The starting design is an 89-residue helical minibinder that lies against the ribonuclease VapC from Alphaproteobacteria, with its fourth helix supplying most of the contact. Every structure and binding outcome described here comes from computation, and none from experiment.

Target sequence: MVVDTSAIVAILNQEPDALAIAQRLAGKQQILMSAATLMECGTVIVRRYGAAGTAELTGLLARLRVTIVALSAEHAQVGIEAYALYGRGTGHRANLNMGDCFAYALAKTRNLPLLFKGDDFIHTDIEPALKPA

Starting binder sequence: MITLTEIRKAFDKGEITLDQALDILYELSEKMPESENKEVVLAKLNKLAKFAEENNGGKPENVPDRVWKWLAAVYTLIAVDIFRAEQEQ

Along helix 4, binder residues A72, A73, Y75, T76, L77, V80 and F83 cover a largely hydrophobic surface formed by target I11, L12, L19, A22, A26, L60 and L64. On one flank, L4, T5 and R8 of binder helix 1 gather around target Q14, which sits in a loop. On the other, E36 and K44 of binder helix 3 form salt bridges with target R63 and E56, respectively. Each step below alters the current lead, the best design up to that point, and is compared with it.

## Step 1: F83Y

Binder F83, toward the end of helix 4, touches target L19, A22, Q23 and A26. Replacing it with tyrosine adds a hydroxyl to the ring. The change is predicted to be harmless but no real help, so the starting design remains the current lead. Y83 keeps Q23 and A26 while losing L19 and A22, which suggests that the ring need not reach the latter pair.

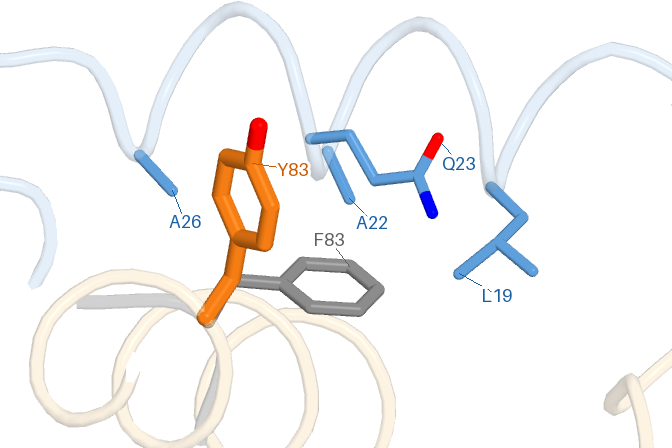
Binder replacement F83Y, with the old side chain in gray, the new one in orange, and target L19, A22, Q23 and A26 in blue. In every panel, a dashed line is a polar contact in that particular model; only those that persist from model to model count as bonds in the text.

## Step 2: K69P

Early in helix 4, binder K69 hydrogen-bonds to target N13 and rests against target Y49. With proline in its place, the design is predicted to bind far more tightly, and K69P is carried forward.

P69 keeps the Y49 contact and gives up the hydrogen bond. Elsewhere, binder W68 settles against target Q14 and binder T76 reaches target L60, although some contacts with target R63 and L64 disappear. Proline often disrupts helices but is better tolerated near their beginnings. Here, trading a long, flexible, charged side chain for a compact ring may let the helix seat better.

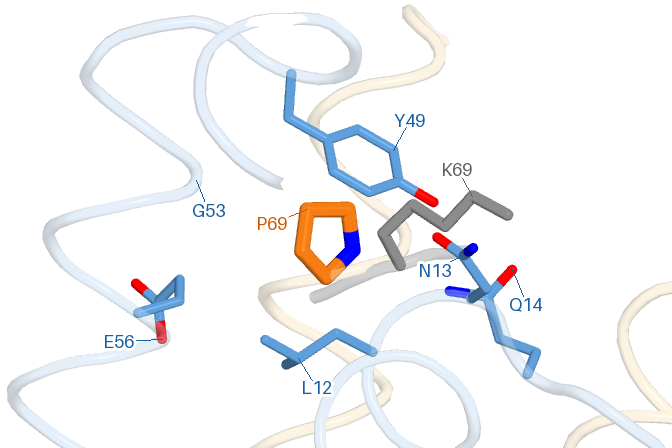
Binder replacement K69P among target L12, N13, Q14, Y49, G53 and E56.

## Step 3: D65K

Binder D65, also early in helix 4, forms a salt bridge with target R48, and lysine reverses its charge. The variant ranks worse and is set aside. K65 finds no lasting partner on the target. The likely cost is the lost salt bridge, perhaps compounded by bringing a positive charge near the arginine.

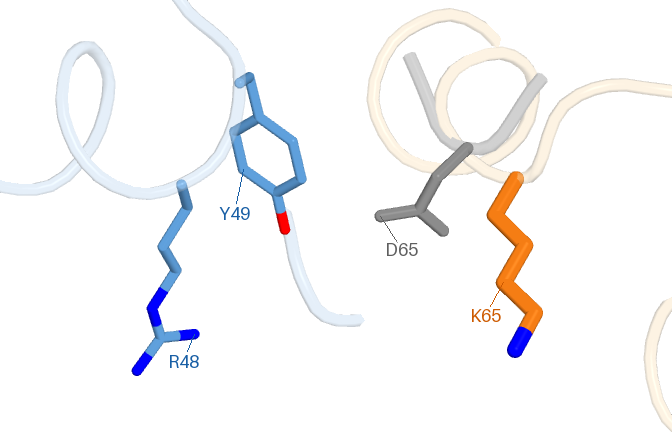
Binder replacement D65K beside target R48 and Y49.

## Step 4: A72G

The methyl group of binder A72, in helix 4, sits against target L12. Removing it with glycine is computed to be unfavorable, and alanine stays. G72 only grazes target I11, L12 and Q14. Glycine probably sacrifices a small hydrophobic contact while also making the helix more flexible.

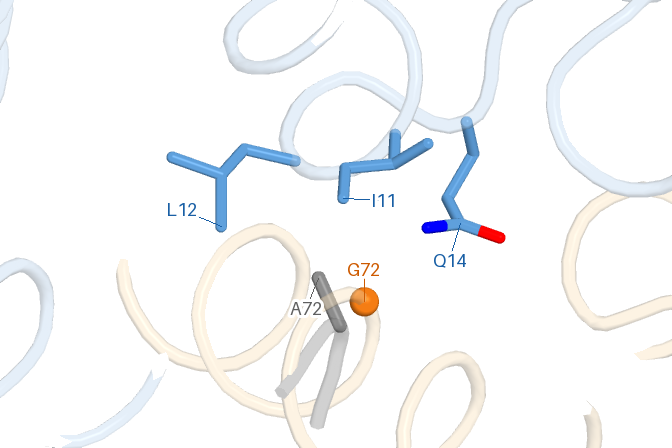
Binder replacement A72G with target I11, L12 and Q14.

## Step 5: A72M

The same alanine next to target L12 now becomes methionine, a longer hydrophobic residue. This is predicted to destabilize the complex greatly, so the current lead is unchanged.

M72 reaches target I11, L12, Q14 and A18, but binder L4 and R8 lose their contacts with target Q14, and binder T5 leaves target P16. The extra bulk seems to interfere with the way helix 1 meets the target loop. A side chain can gain contacts at its neighbors' expense.

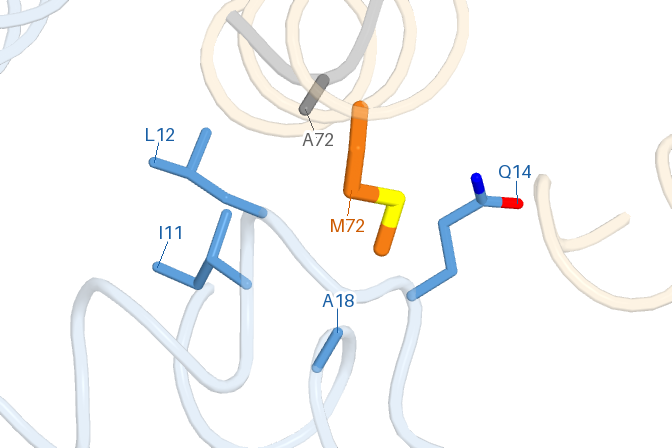
Binder replacement A72M with target I11, L12, Q14 and A18.

## Step 6: W68T and A72Y

Two helix 4 replacements come together, W68T and A72Y. Binder W68 lies against target Q14 and hydrogen-bonds to it through the backbone, while binder A72 touches target L12. The pair ranks far worse, and neither is kept.

T68 contacts target Y49 instead of Q14, and Y72 spreads over target L12, N13 and Q14. Binder T5 loses its hydrogen bonds to the target loop. Crowding at position 72 would fit the methionine result, but losing the tryptophan could matter too, and this step cannot separate the effects.

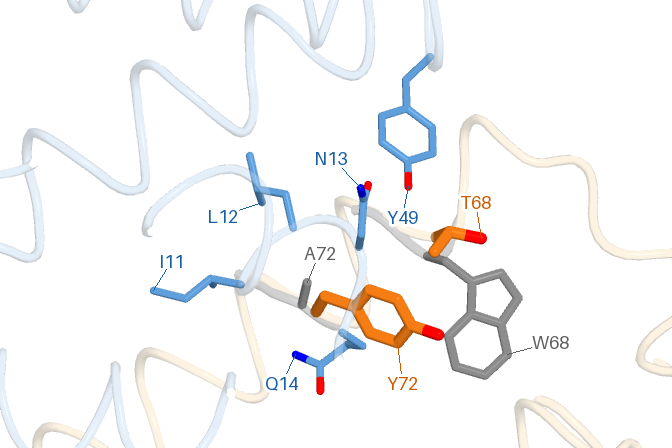
Binder replacements W68T and A72Y with target I11, L12, N13, Q14 and Y49.

## Step 7: F83L

Leucine replaces binder F83, offering a smaller, nonaromatic side chain where the ring meets target L19, A22, Q23 and A26. The resulting design is predicted to bind far more weakly and is dropped.

L83 retains Q23 and A26, just as tyrosine does, so these contacts do not explain the difference between the two. One possibility is that a broad, flat ring covers this patch better than a branched side chain.

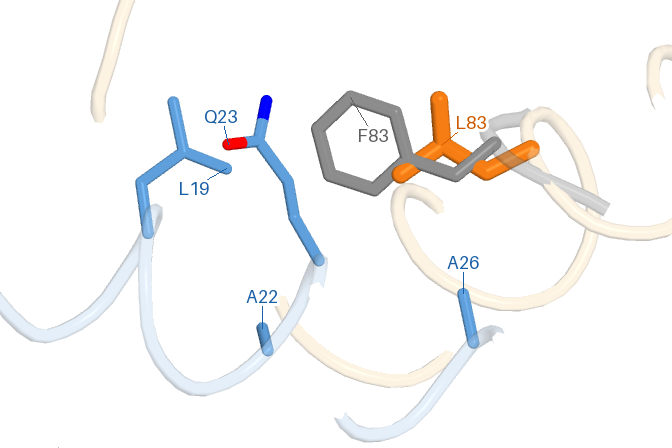
Binder replacement F83L facing target L19, A22, Q23 and A26.

## Step 8: R8N and F83A

This step combines R8N in helix 1 with F83A in helix 4. Binder R8 hydrogen-bonds to target Q14 and lies near the similarly charged target R48, while binder F83 covers the patch from target L19 to A26. Together the replacements are computed to be strongly unfavorable, and the current lead stands.

N8 hardly reaches Q14, and A83 makes only a faint contact with A26. Losing the ring is a plausible cause given the leucine result, though the lost hydrogen bond may contribute.

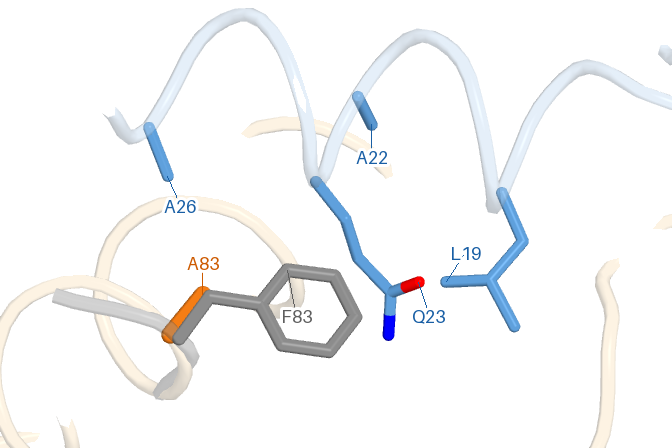
Binder replacement F83A with target L19, A22, Q23 and A26.

## Step 9: R84V

Near the end of helix 4, binder R84 hydrogen-bonds to the backbone of target L25 and A26 and leans on A26. A valine here ranks about the same, and the current lead keeps its arginine. V84 still touches A26 but cannot make side-chain hydrogen bonds. Those bonds apparently add little, perhaps because water competes for them at the edge of the interface.

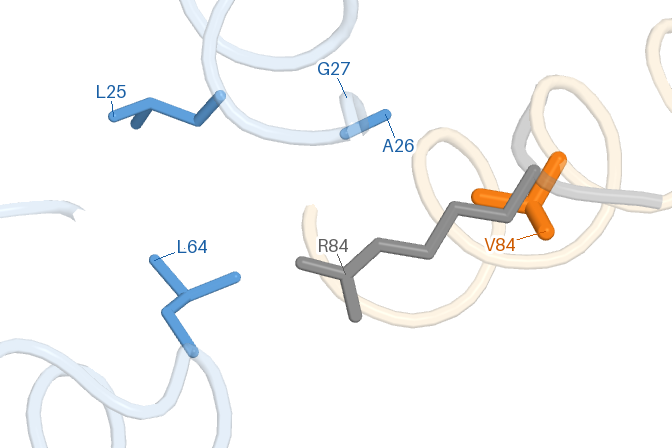
Binder replacement R84V near target L25, A26, G27 and L64.

## Step 10: T5K

Binder T5, in helix 1, hydrogen-bonds to the backbone of target Q14 and E15 and touches target P16. Replacement with lysine is predicted to be harmful and is not adopted. K5 merely brushes Q14 and P16, and the bonds from binder D65 to target R48 and from binder W68 to target Q14 also vanish. A short side chain with a hydroxyl seems better suited to this loop backbone than a long, charged one.

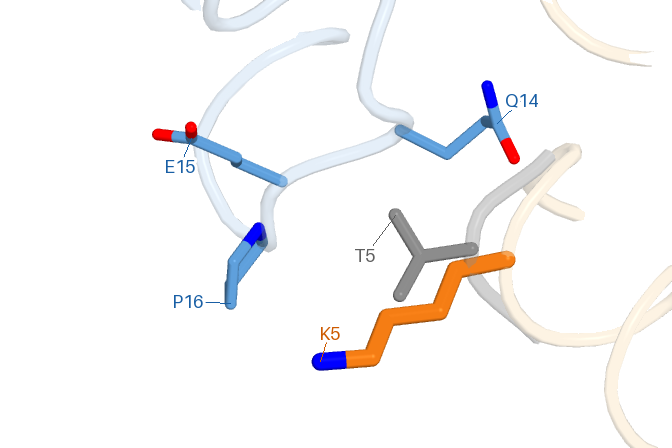
Binder replacement T5K alongside target Q14, E15 and P16.

## Step 11: T76F

In the middle of helix 4, binder T76 contacts target I11 and L60. Phenylalanine puts a large hydrophobic ring at this central position. The variant ranks far worse, so threonine stays.

F76 touches target I11, I21, A22, L25, L60 and L64. Meanwhile, binder N37 loses its hydrogen bond to target R63, and binder D65 loses its salt bridge to target R48. The ring matches the greasy surroundings chemically, but making room for it may shift the binder and weaken the flanks.

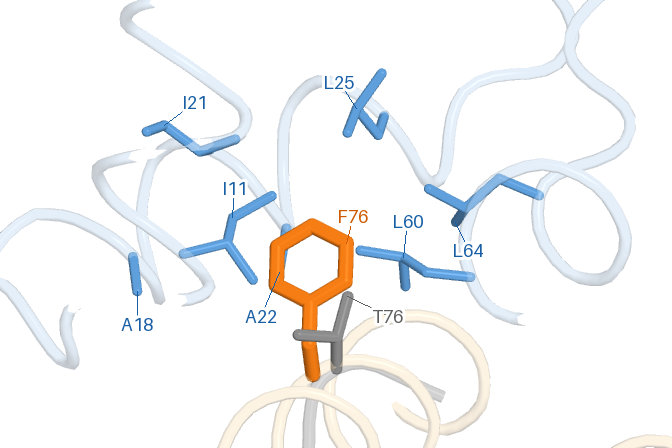
Binder replacement T76F among target I11, A18, I21, A22, L25, L60 and L64.

## Step 12: L4I and A79D

Here L4I in helix 1 accompanies A79D in helix 4. Binder L4 rests on target Q14, while binder A79 only skims target L19 and A22. The combination is predicted to destabilize the complex severely and is discarded.

I4 contacts L19 instead of Q14. D79 touches target L19 and Q23 and hydrogen-bonds to Q23, while binder T5 loses its hold on the target loop. Placing a carboxylate beside hydrophobic residues may cost more than the new bond returns, but the rearrangement around helix 1 could equally be responsible.

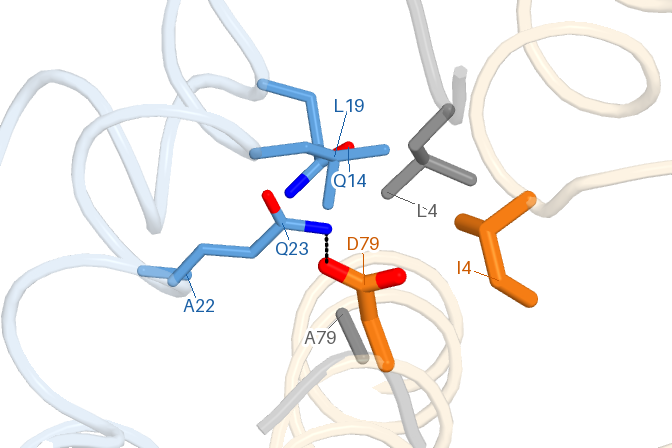
Binder replacements L4I and A79D with target Q14, L19, A22 and Q23.

## Step 13: W68I

Binder W68, which lies against target Q14 and bonds to it through the backbone, becomes isoleucine. The design is predicted to bind more weakly, and tryptophan is retained. I68 preserves both interactions and adds target Y49, but binder T5 loses its hydrogen bond to Q14 and binder D65 loses its salt bridge. The large indole ring may support the surrounding contacts in a way that isoleucine cannot.

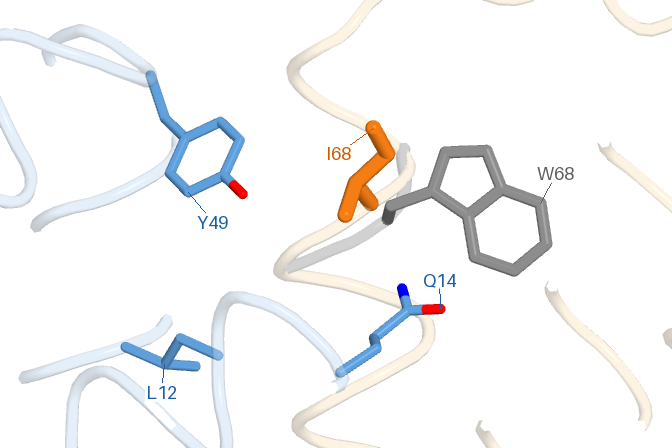
Binder replacement W68I with target L12, Q14 and Y49.

## Step 14: W68N

Asparagine, small and polar, now replaces the same tryptophan beside target Q14. This is computed to be highly unfavorable, leaving the current lead in place. N68 keeps only the backbone hydrogen bond, and binder R8 loses its own bond to Q14. With tryptophan ahead of isoleucine and asparagine well behind, position 68 appears to benefit from a large nonpolar surface.

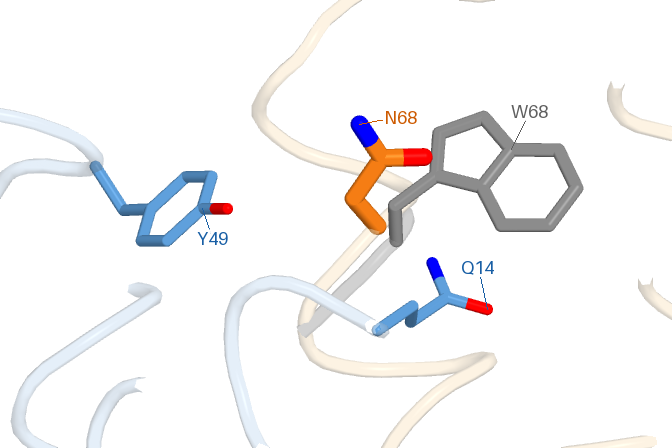
Binder replacement W68N next to target Q14 and Y49.

## Step 15: T5S and A79V

This step pairs T5S with A79V. Binder T5 bonds to the backbone of target Q14 and E15 and touches P16, while binder A79 has only marginal contact with target L19 and A22. The pair is predicted to be helpful, and both replacements enter the current lead.

S5 keeps the hydrogen bond to Q14. V79 fits against target L19, A22 and Q23, as binder F83 gives up L19 and A22 and binder V80 gives up A22. Valine plausibly fills this patch better while serine preserves the useful hydroxyl, but neither is tested alone, so the credit belongs to the pair.

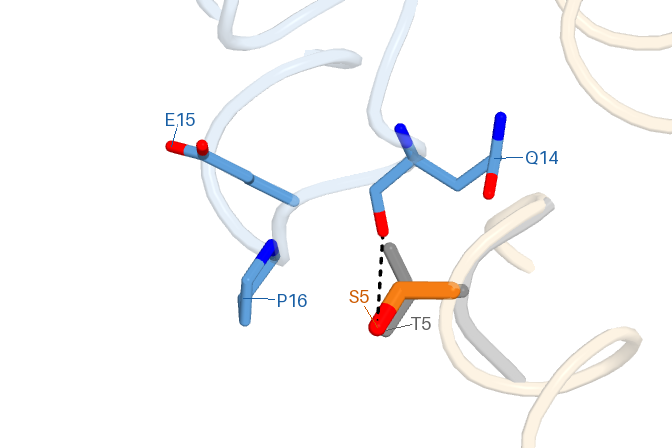
Binder replacement T5S alongside target Q14, E15 and P16.

## Step 16: W70T

Binder W70, in helix 4, lies against target E56. Exchanging it for threonine is predicted to stabilize the complex, and the replacement is kept. T70 maintains the contact and adds a hydrogen bond to E56. A small hydroxyl-bearing side chain probably suits this carboxylate better than a bulky, mostly nonpolar ring.

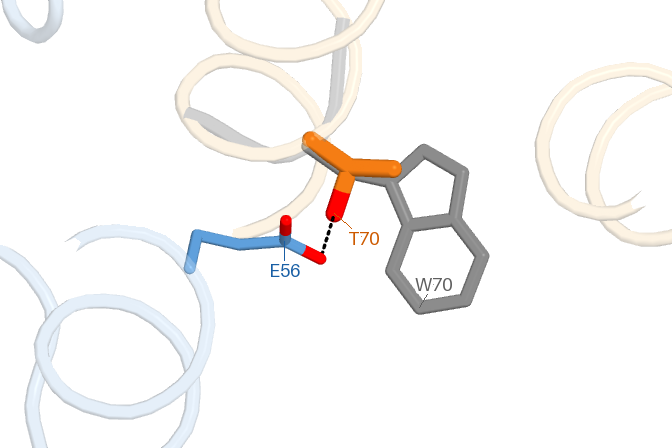
Binder replacement W70T beside target E56.

## The resulting design

The best design overall carries T5S, K69P, W70T and A79V. It ranks far better than the start, and its interface is predicted with confidence.

Final binder sequence: MITLSEIRKAFDKGEITLDQALDILYELSEKMPESENKEVVLAKLNKLAKFAEENNGGKPENVPDRVWPTLAAVYTLIVVDIFRAEQEQ

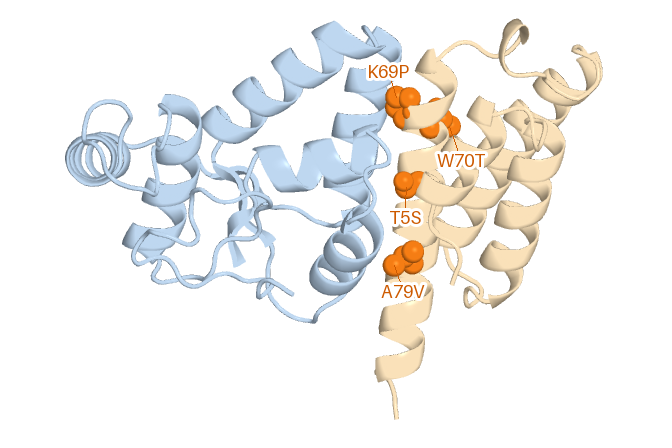
The whole final complex, with the target in pale blue, the binder in pale orange, and the side chains that differ from the start as orange spheres.

## What this target wants from a binder

The predictions favor a helix laid along the target's hydrophobic surface, with side chains sized to the available room. In the center, that means alanine at binder position 72 against target L12, and threonine at 76 against target I11 and L60. Larger rings are favored on either side: tryptophan at 68 against target Q14, and phenylalanine or tyrosine at 83 against target Q23 and A26. Proline at binder position 69, beside target Y49, gives the largest predicted gain. Valine at 79, facing target L19 and A22, is favored in company with serine at 5.

Around this core, the predictions favor well-matched polar groups: a short hydroxyl side chain at binder position 5 for the backbone of target Q14, aspartate at 65 near target R48 and Y49, and threonine at 70 for target E56. The helix 3 salt bridges are present in both the starting and final designs but are never tested directly, whereas the hydrogen bonds of binder R84 appear dispensable.

The predictions argue against added bulk at binder positions 72 and 76, glycine at 72, lysine at 5 or 65, and loss of the ring at 68 or 83. Aspartate at 79 is suspect, though it is seen only in combination. Above all, they favor side chains that fit without disturbing the contacts around the target's Q14 loop over those that simply touch more of the target.